# A nanobody against a helical patch on a Planctomycetota RNA-binding protein

The starting design is a nanobody (VHH) seated against a mostly helical patch on an RNA-binding protein from an unclassified Planctomycetota bacterium.

Target sequence: MVADGMPRSISTLRDAVASFMEISGLSRQSLQDQVSRVWCELVGEDTAKNTRVSRTIRRGVLRVEVNSPTLLAELDGFRKADILHGLQERIKRKHIEGIRFKLGTGF

Starting nanobody: EVQLVESGGGLVQAGGSLRLSCAASGFTISNSYPTWYRQAPGKEREWVAAIISGKTTNYADSVKGRFTISRDNSKNTVYLQMNSLKPEDTAVYYCNVRKLRRGKPGEDYWGQGTQVTVSS

Modelled complex:
């Protein structure tokens, strides 16, 4: 019997499709997007817009450019361990063992 | 309440010198990372000099060798000594301090700025 509500089978199918699309994005092309989103969550939006995260993780090291020497010193000398831990907790599909910061220009 | 008040700007001939001061109140400057920024008309604000740890300093290439950042913790004040000034140095100069916080992004505090005008 179908009344005013959506049939249960259609709702379950839509939920399954949404879940599959999310998993597929996480497991294929969206690693860079996932890293960028997690970075922003860990450091905050204001900090994120003053940084550029590398497209690739090479040998377990995430490279980040920072456009301010005081922000670079804060991230590298004060926040690095906590941020690395947060990256490792949220990003399971790629090994991350370190972060390298350097001063960047042009942004 | 944190306040930063810049002073020492003005009009100066090319080749001249100025010393900017940034007096802080409401917190202790030695627990922060001070930076001088500048903004010329029609341009984005840019950093020029910073103290990032103890006595470690950084300078933008455009001012290296001519500008010196320093601080006097007993006066809770940051300085920018500007020598060999050029017309290209004309800008409003802003004092910024970034206060570190455990487990959170640091906090930025800004002064209102002081005008520096270098005539040829």
């Amino acid at each position: 019997m179908v009344a005013d509500g959506m049939p249960r089978s259609i709702s379950t199918l839509r939920d399954a499709v949404a879940s599959f699309m999310e998993i597929s994005g996480l497991s294929r092309q969206s690693l860079q997007d996932q890293v960028s989103r997690v970075w922003c969550e860990l450091v905050g939006e204001d900090t994120a817009k003053n940084t550029r995260v590398s497209r690739t993780i090479r040998r377990g090291v995430l490279r980040v450019e920072v456009n301010s020497p005081t922000l670079l010193a804060e991230l590298d000398g004060f926040r690095k361990a906590d941020i690395l831990h947060g990256l490792q907790e949220r990003i399971k599909r790629k090994h991350i063992e370190g972060i390298r910061f350097k001063l960047g220009t042009g942004f | 309440e944190v306040q930063l008040v810049e002073s020492g700007g003005g009009l100066v001939q090319a080749g001249g010198s100025l010393r900017l001061s940034c007096a802080a109140s409401g917190f202790t400057i030695s627990n922060s990372y001070p930076t001088w920024y500048r903004q010329a008309p029609g341009k984005e604000r840019e950093w020029v000099a910073a103290i990032i740890s103890g006595k470690t300093t950084n300078y933008a290439d455009s001012v290296k060798g001519r500008f010196t950042i320093s601080r006097d913790n007993s006066k809770n004040t940051v300085y920018l000594q500007m020598n060999s000034l050029k017309p290209e140095d004309t800008a409003v100069y802003y004092c910024n301090v970034r206060k570190l916080r455990r487990g959170k992004p640091g906090e930025d505090y800004w002064g209102q700025g002081t005008q520096v005008t270098v005539s040829s």

Numbering is sequential along each chain and follows no antibody scheme. The binder's framework Trp47 and CDR2 residues Ala50, Ile52 and Asn58 gather around target Pro69, while Tyr33 of CDR1 covers target Thr70 and Ala73. CDR3 converges on target Glu74: Arg98 forms a salt bridge, the Gly106 backbone supplies a hydrogen bond, and Leu100 rests against both the glutamate and target Phe78.

All structures and binding effects here are computed, not measured. Each mutant is built from and compared with the reference, the best design so far.

## 1. Lys104Pro

Lys104Pro in CDR3 is predicted to be very harmful. The lysine only grazes target Glu74 and Arg79, yet the mutant has no reliable pose. Proline's restricted backbone may disturb the loop that presents binder Gly106.

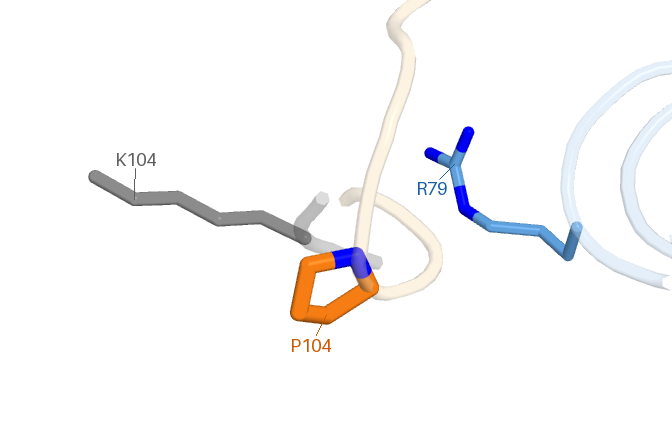
Lys104Pro near target Arg79, with the old side chain gray, the new one orange and target residues blue. These views use one predicted model apiece and draw its polar contacts as dashes; only those that persist from model to model count as bonds in the text.

## 2. Arg98His

With Arg98His in CDR3, predicted binding is essentially unchanged. The nanobody adopts a different pose, where histidine hydrogen-bonds to target Glu74 and lies against it and Ala73. These contacts may offset the lost salt bridge, but the reference keeps arginine.

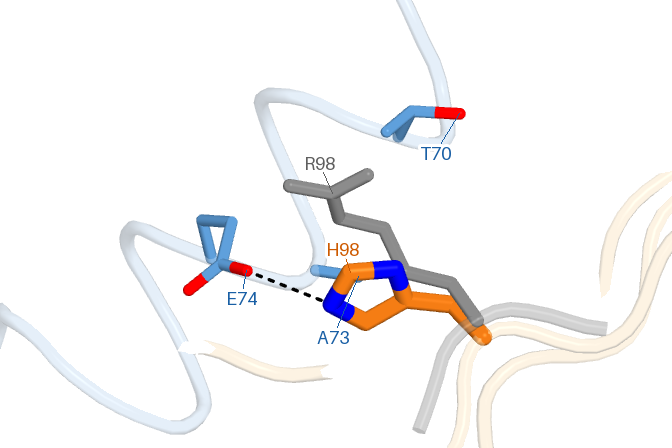
Arg98His with target Thr70, Ala73 and Glu74, the old binder laid onto the new pose.

## 3. Asn58Ser

Asn58Ser in CDR2 is predicted to be harmless, though it brings no gain and is not kept. The shorter serine scarcely reaches target Pro69, suggesting that the asparagine's contact contributes little.

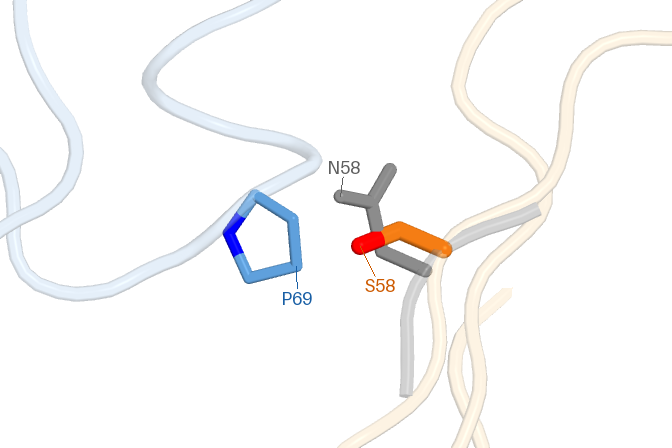
Asn58Ser beside target Pro69.

## 4. Ile51Arg and Arg102Trp

Ile51Arg in CDR2 with Arg102Trp in CDR3 is disfavored by the calculation. Tryptophan settles on target Phe78, where arginine had no stable contact, but position 51 loses its faint touch on target Thr70 and the pose shifts. Either replacement could be responsible; a new aromatic contact does not guarantee a gain.

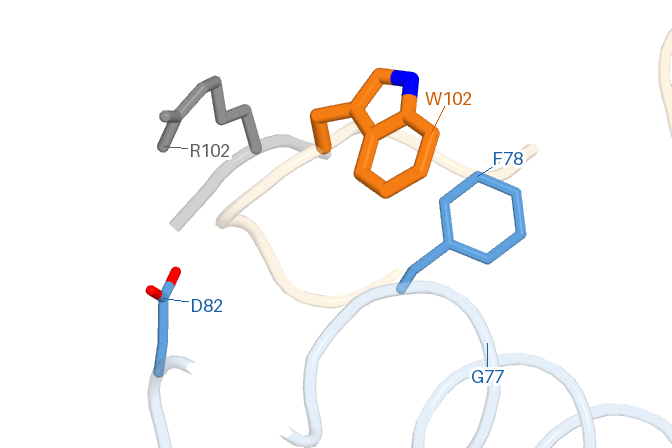
Arg102Trp with target Gly77, Phe78 and Asp82.

## 5. Ile52Val and Gly106Arg

Together, Ile52Val in CDR2 and Gly106Arg in CDR3 are expected to hurt severely. No dependable pose emerges. Valine shortens a side chain that covered target Pro69, Thr70 and Ala73, while arginine adds bulk where the binder backbone approached target Glu74. Their effects cannot be separated.

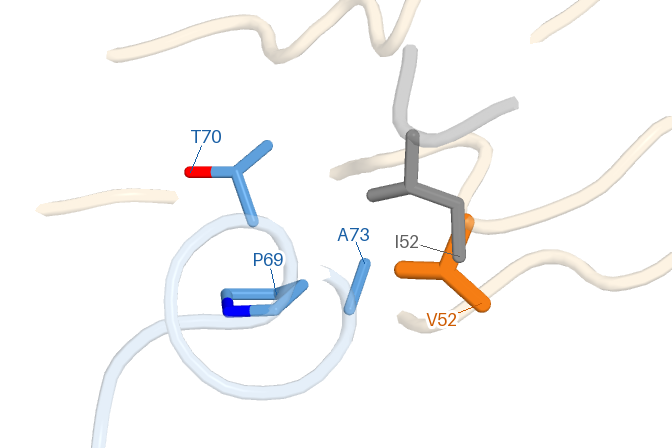
Ile52Val with target Pro69, Thr70 and Ala73.

## 6. Ile52Leu

Ile52Leu reduces predicted binding. Leucine still meets target Pro69 and Thr70 but loses Ala73. Because the two side chains are equal in size and similarly hydrophobic, shape is the likely cause: isoleucine branches closer to the backbone.

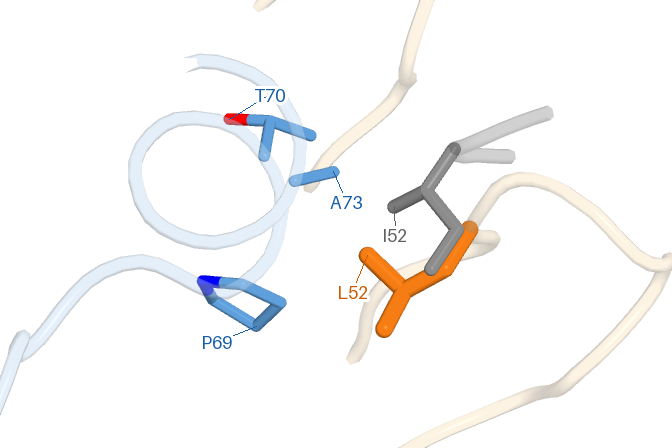
Ile52Leu against target Pro69, Thr70 and Ala73.

## 7. Ile52Thr and Asn58Lys

The CDR2 pair Ile52Thr and Asn58Lys leaves predicted binding about the same and is not adopted. Threonine, branched like isoleucine, retains target Pro69, Thr70 and Ala73, consistent with a role for shape. Lysine keeps the Pro69 contact, although binder Trp47 parts from target Leu103.

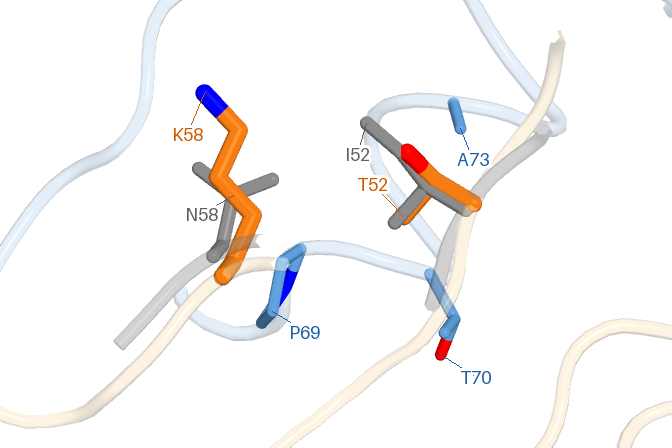
Ile52Thr and Asn58Lys with target Pro69, Thr70 and Ala73.

## 8. Tyr33Phe

Tyr33Phe in CDR1 is neither favored nor disfavored by the calculation. The ring stays on target Thr70 and Ala73 and also reaches Glu74, while binder Asn58 leaves target Pro69. The hydroxyl appears dispensable, but the reference retains tyrosine.

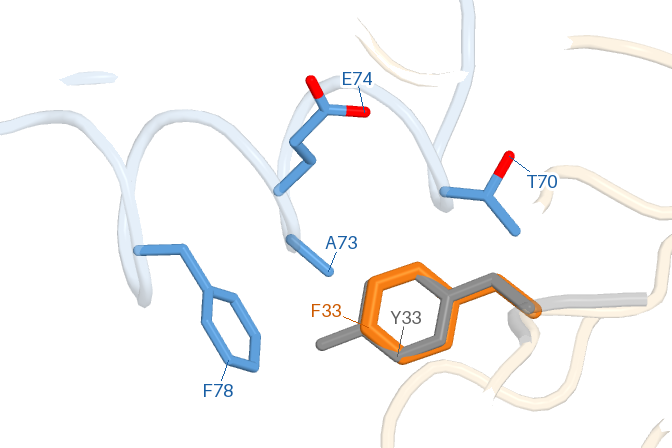
Tyr33Phe with target Thr70, Ala73, Glu74 and Phe78.

## 9. Pro34Met and Arg98Gln

Combining Pro34Met in CDR1 with Arg98Gln in CDR3 sharply reduces predicted binding. The mutant cannot be placed with confidence. Neutral glutamine cannot form the salt bridge to target Glu74, and the proline, which only brushed target Thr70, may have helped position binder Tyr33. Either loss could matter.

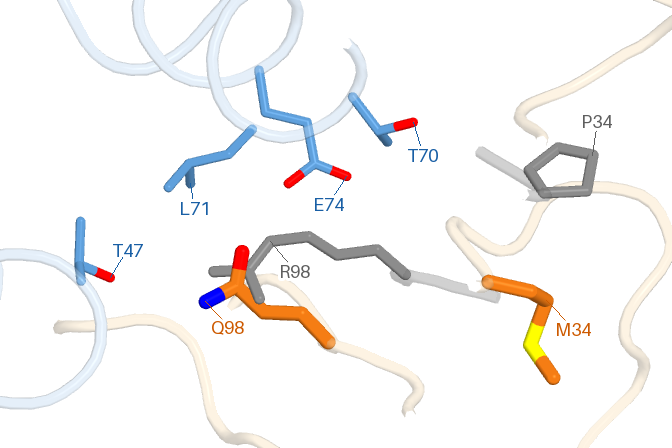
Arg98Gln and Pro34Met with target Thr47, Thr70, Leu71 and Glu74.

## 10. Leu100Pro

Leu100Pro in CDR3 is predicted to be helpful, and this mutant becomes the reference. Proline preserves the contacts with target Glu74 and Phe78, and binder Arg98 now also lies against Glu74. Binder Trp47 trades its contact with target Leu103 for a hydrogen bond to the Asn67 backbone. Proline plausibly steadies the loop in a shape that fits the helix.

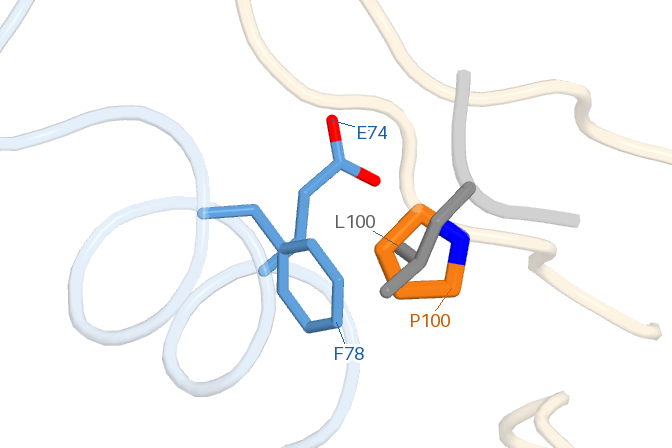
Leu100Pro against target Glu74 and Phe78.

## 11. Thr56Ser and Asp108Ser

With Thr56Ser in CDR2 and Asp108Ser in CDR3, predicted binding is improved, and both join Pro100 in the reference. Neither position has a lasting target contact before or after. Elsewhere, binder Arg98 gains a hydrogen bond to target Thr70, and binder Trp47 loses its bond to target Asn67. Removing the aspartate's charge might free Arg98 to engage the target, but neither replacement is tested alone.

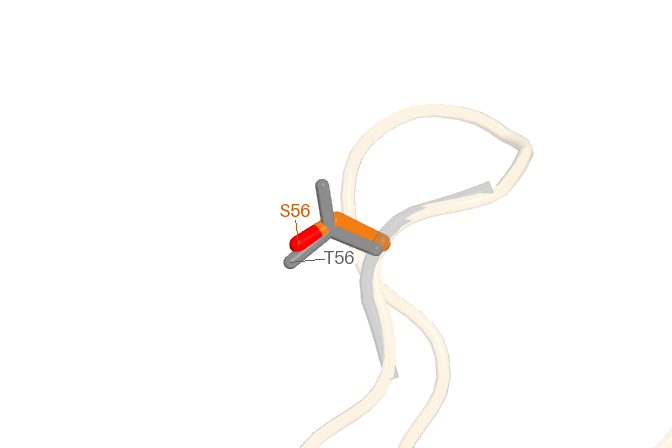
Thr56Ser, with no target residue close enough to be drawn.

## 12. Tyr33His and Lys104Ala

Tyr33His in CDR1 with Lys104Ala in CDR3 is strongly disfavored by the calculation. The smaller, more polar histidine keeps target Thr70 but loses Ala73, while position 104 remains marginal. Binder Arg98 gives up its Thr70 hydrogen bond and its packing against Glu74. Binder Arg102, which in this reference bonds to the target Gly77 backbone, also loses that bond. The disruption is widespread and could stem from either replacement.

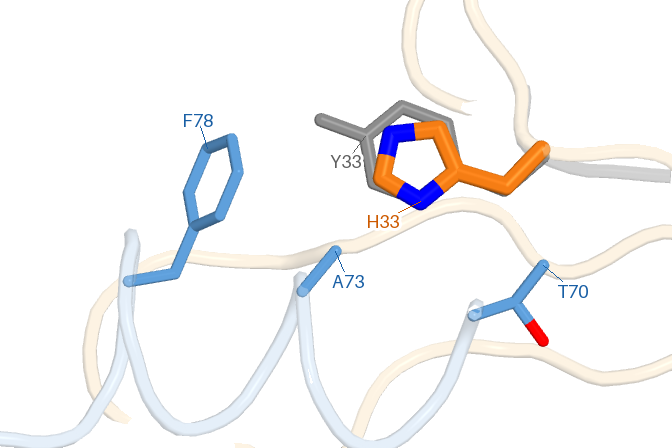
Tyr33His with target Thr70, Ala73 and Phe78.

## 13. Pro100Leu

Pro100Leu, restoring the starting residue, is predicted to be very harmful. Leucine now meets target Glu74 but misses Phe78. Binder Ile52 also loses target Ala73, Asn58 loses Pro69, and Arg98 loses its Thr70 hydrogen bond. Such distant effects suggest that proline helps seat the whole nanobody.

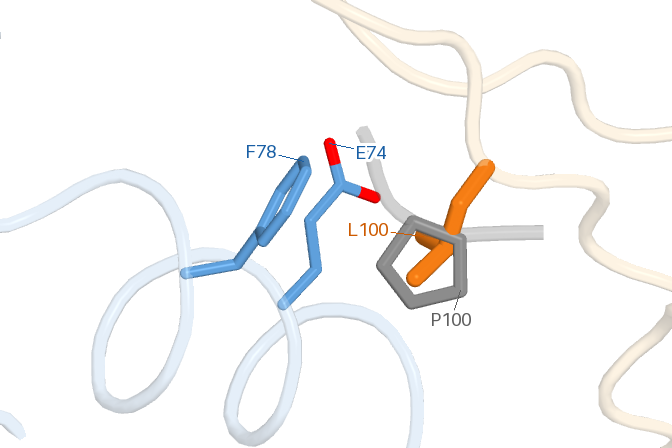
Pro100Leu with target Glu74 and Phe78.

## 14. Asn58Val and Pro100Arg

Asn58Val in CDR2 and Pro100Arg in CDR3 are together expected to hurt. Valine maintains contact with target Pro69, whereas arginine keeps Glu74 but loses Phe78. Binder Ile52 gains target Thr70, but it and Tyr33 leave Ala73, and Arg98's hydrogen bond to Thr70 disappears. The resemblance to the preceding mutant points toward the loss of proline, without proving it.

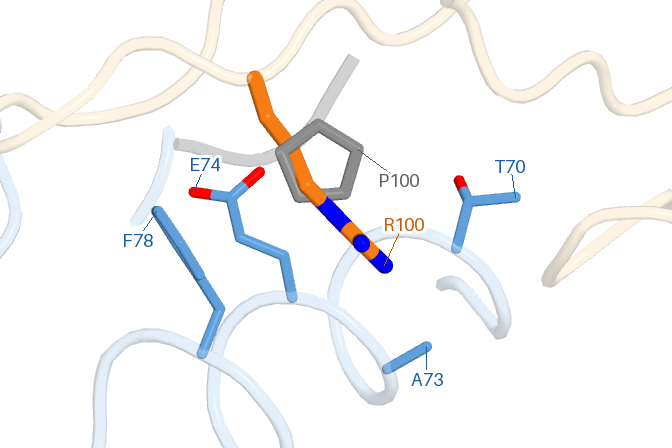
Pro100Arg with target Thr70, Ala73, Glu74 and Phe78.

## 15. Arg102Gly

Arg102Gly in CDR3 greatly reduces predicted binding. Arginine hydrogen-bonds to the target Gly77 backbone and lies on Phe78; glycine merely skims Phe78 and Arg79. Binder Gly103 and Pro105 pick up contacts with target Arg79, but Pro100 loses Glu74, Ile52 exchanges Ala73 for Thr70, and Arg98 loses its Thr70 hydrogen bond. The long arginine side chain probably anchors a loop that glycine loosens.

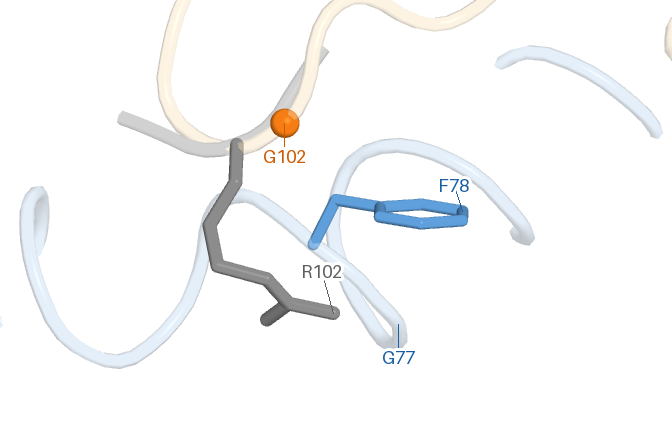
Arg102Gly with target Gly77 and Phe78.

## 16. Ala50Trp and Arg98Met

Ala50Trp in CDR2 with Arg98Met in CDR3 is predicted to be severely harmful. No trustworthy pose is found. Tryptophan may crowd target Pro69, and methionine can reproduce neither the salt bridge to Glu74 nor arginine's hydrogen bond to Thr70. The share of each is unknown.

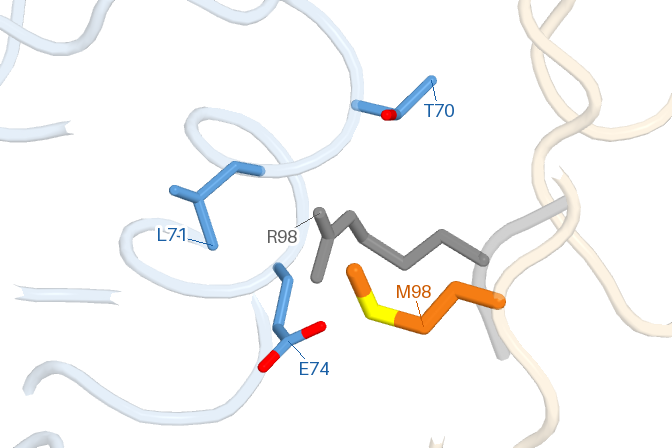
Arg98Met with target Thr70, Leu71 and Glu74, the mutant laid onto the earlier design's pose.

## 17. Ala50Gly

Ala50Gly in CDR2 is disfavored by the calculation. Without its methyl group, the residue leaves target Pro69 and only grazes Thr70. The pose shifts, and binder Arg98 loses its Thr70 hydrogen bond. The methyl seems to act as a small support against the proline ring.

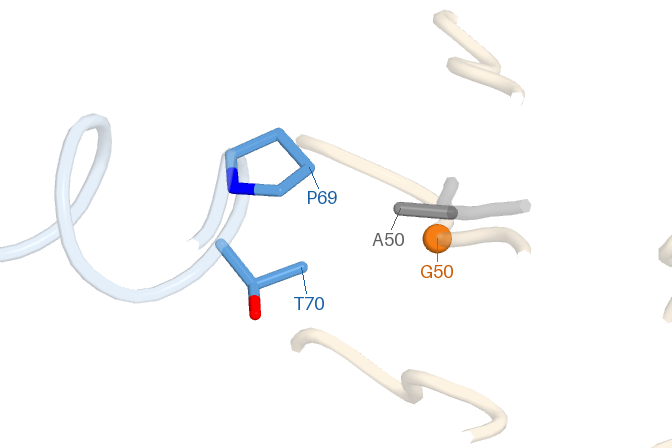
Ala50Gly with target Pro69 and Thr70.

## 18. Lys104Trp and Gly106Ile

The CDR3 pair Lys104Trp and Gly106Ile is expected to hurt greatly. No credible pose remains. Lysine only brushed target Arg79, whereas the glycine backbone bonded to Glu74. Added bulk may obstruct that close approach, although Gly106 is never replaced alone.

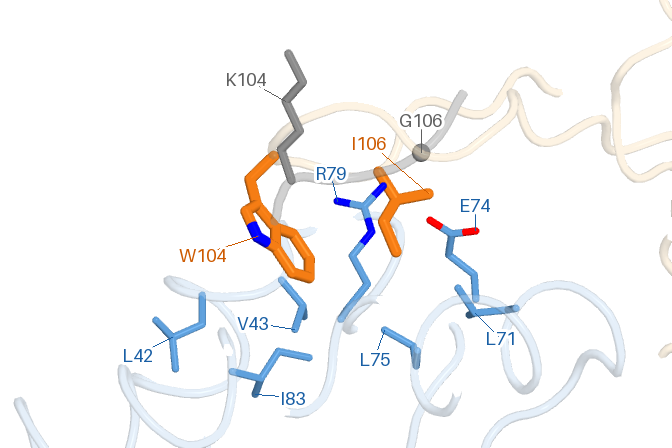
Lys104Trp and Gly106Ile with target residues including Val43, Leu71, Glu74 and Arg79.

## What the target asks of a binder

The best design is mutant 11, carrying Thr56Ser, Leu100Pro and Asp108Ser. Its predicted binding is much improved over the start, and its interface is modelled with confidence.

Final nanobody: EVQLVESGGGLVQAGGSLRLSCAASGFTISNSYPTWYRQAPGKEREWVAAIISGKSTNYADSVKGRFTISRDNSKNTVYLQMNSLKPEDTAVYYCNVRKPRRGKPGESYWGQGTQVTVSS

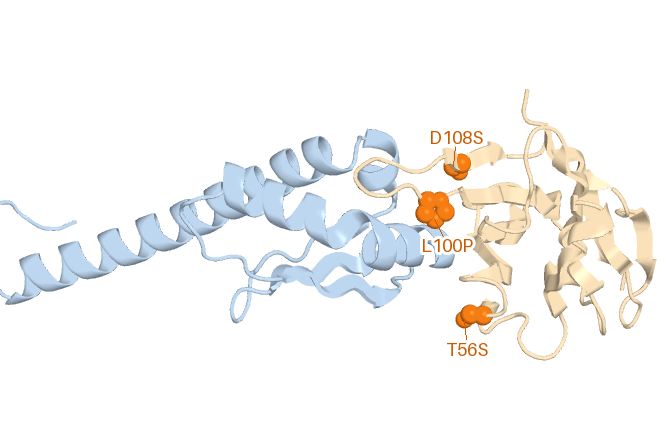
The final complex, with the target pale blue, the binder pale orange and side chains that differ from the start as orange spheres.

The predictions favor a CDR3 fitted closely to target Glu74 and Phe78. Binder Arg98 pairs with Glu74 and hydrogen-bonds to Thr70, Pro100 supplies a compact, rigid contact, Arg102 engages Gly77 and Phe78, and Gly106 brings its backbone to Glu74. Histidine at 98 is tolerated in the starting design, in another pose. Serines at 56 and 108 are favored as a pair, apparently indirectly.

Around target Pro69, Thr70 and Ala73, the calculation favors tyrosine or phenylalanine at binder position 33, alanine at 50 and isoleucine at 52, with threonine tolerated there alongside Lys58. Position 58 appears permissive. Binder Trp47 covers target Pro69 and Leu103, while binder Thr35 and Tyr37 hydrogen-bond to target Thr70 and Ser68, respectively.

The predictions argue against glycine at 50 or 102, leucine at 52, proline at 104 and giving up Pro100. Bulky residues at 50 or 106, and glutamine or methionine at 98, also look unfavorable, though that evidence comes only from paired replacements.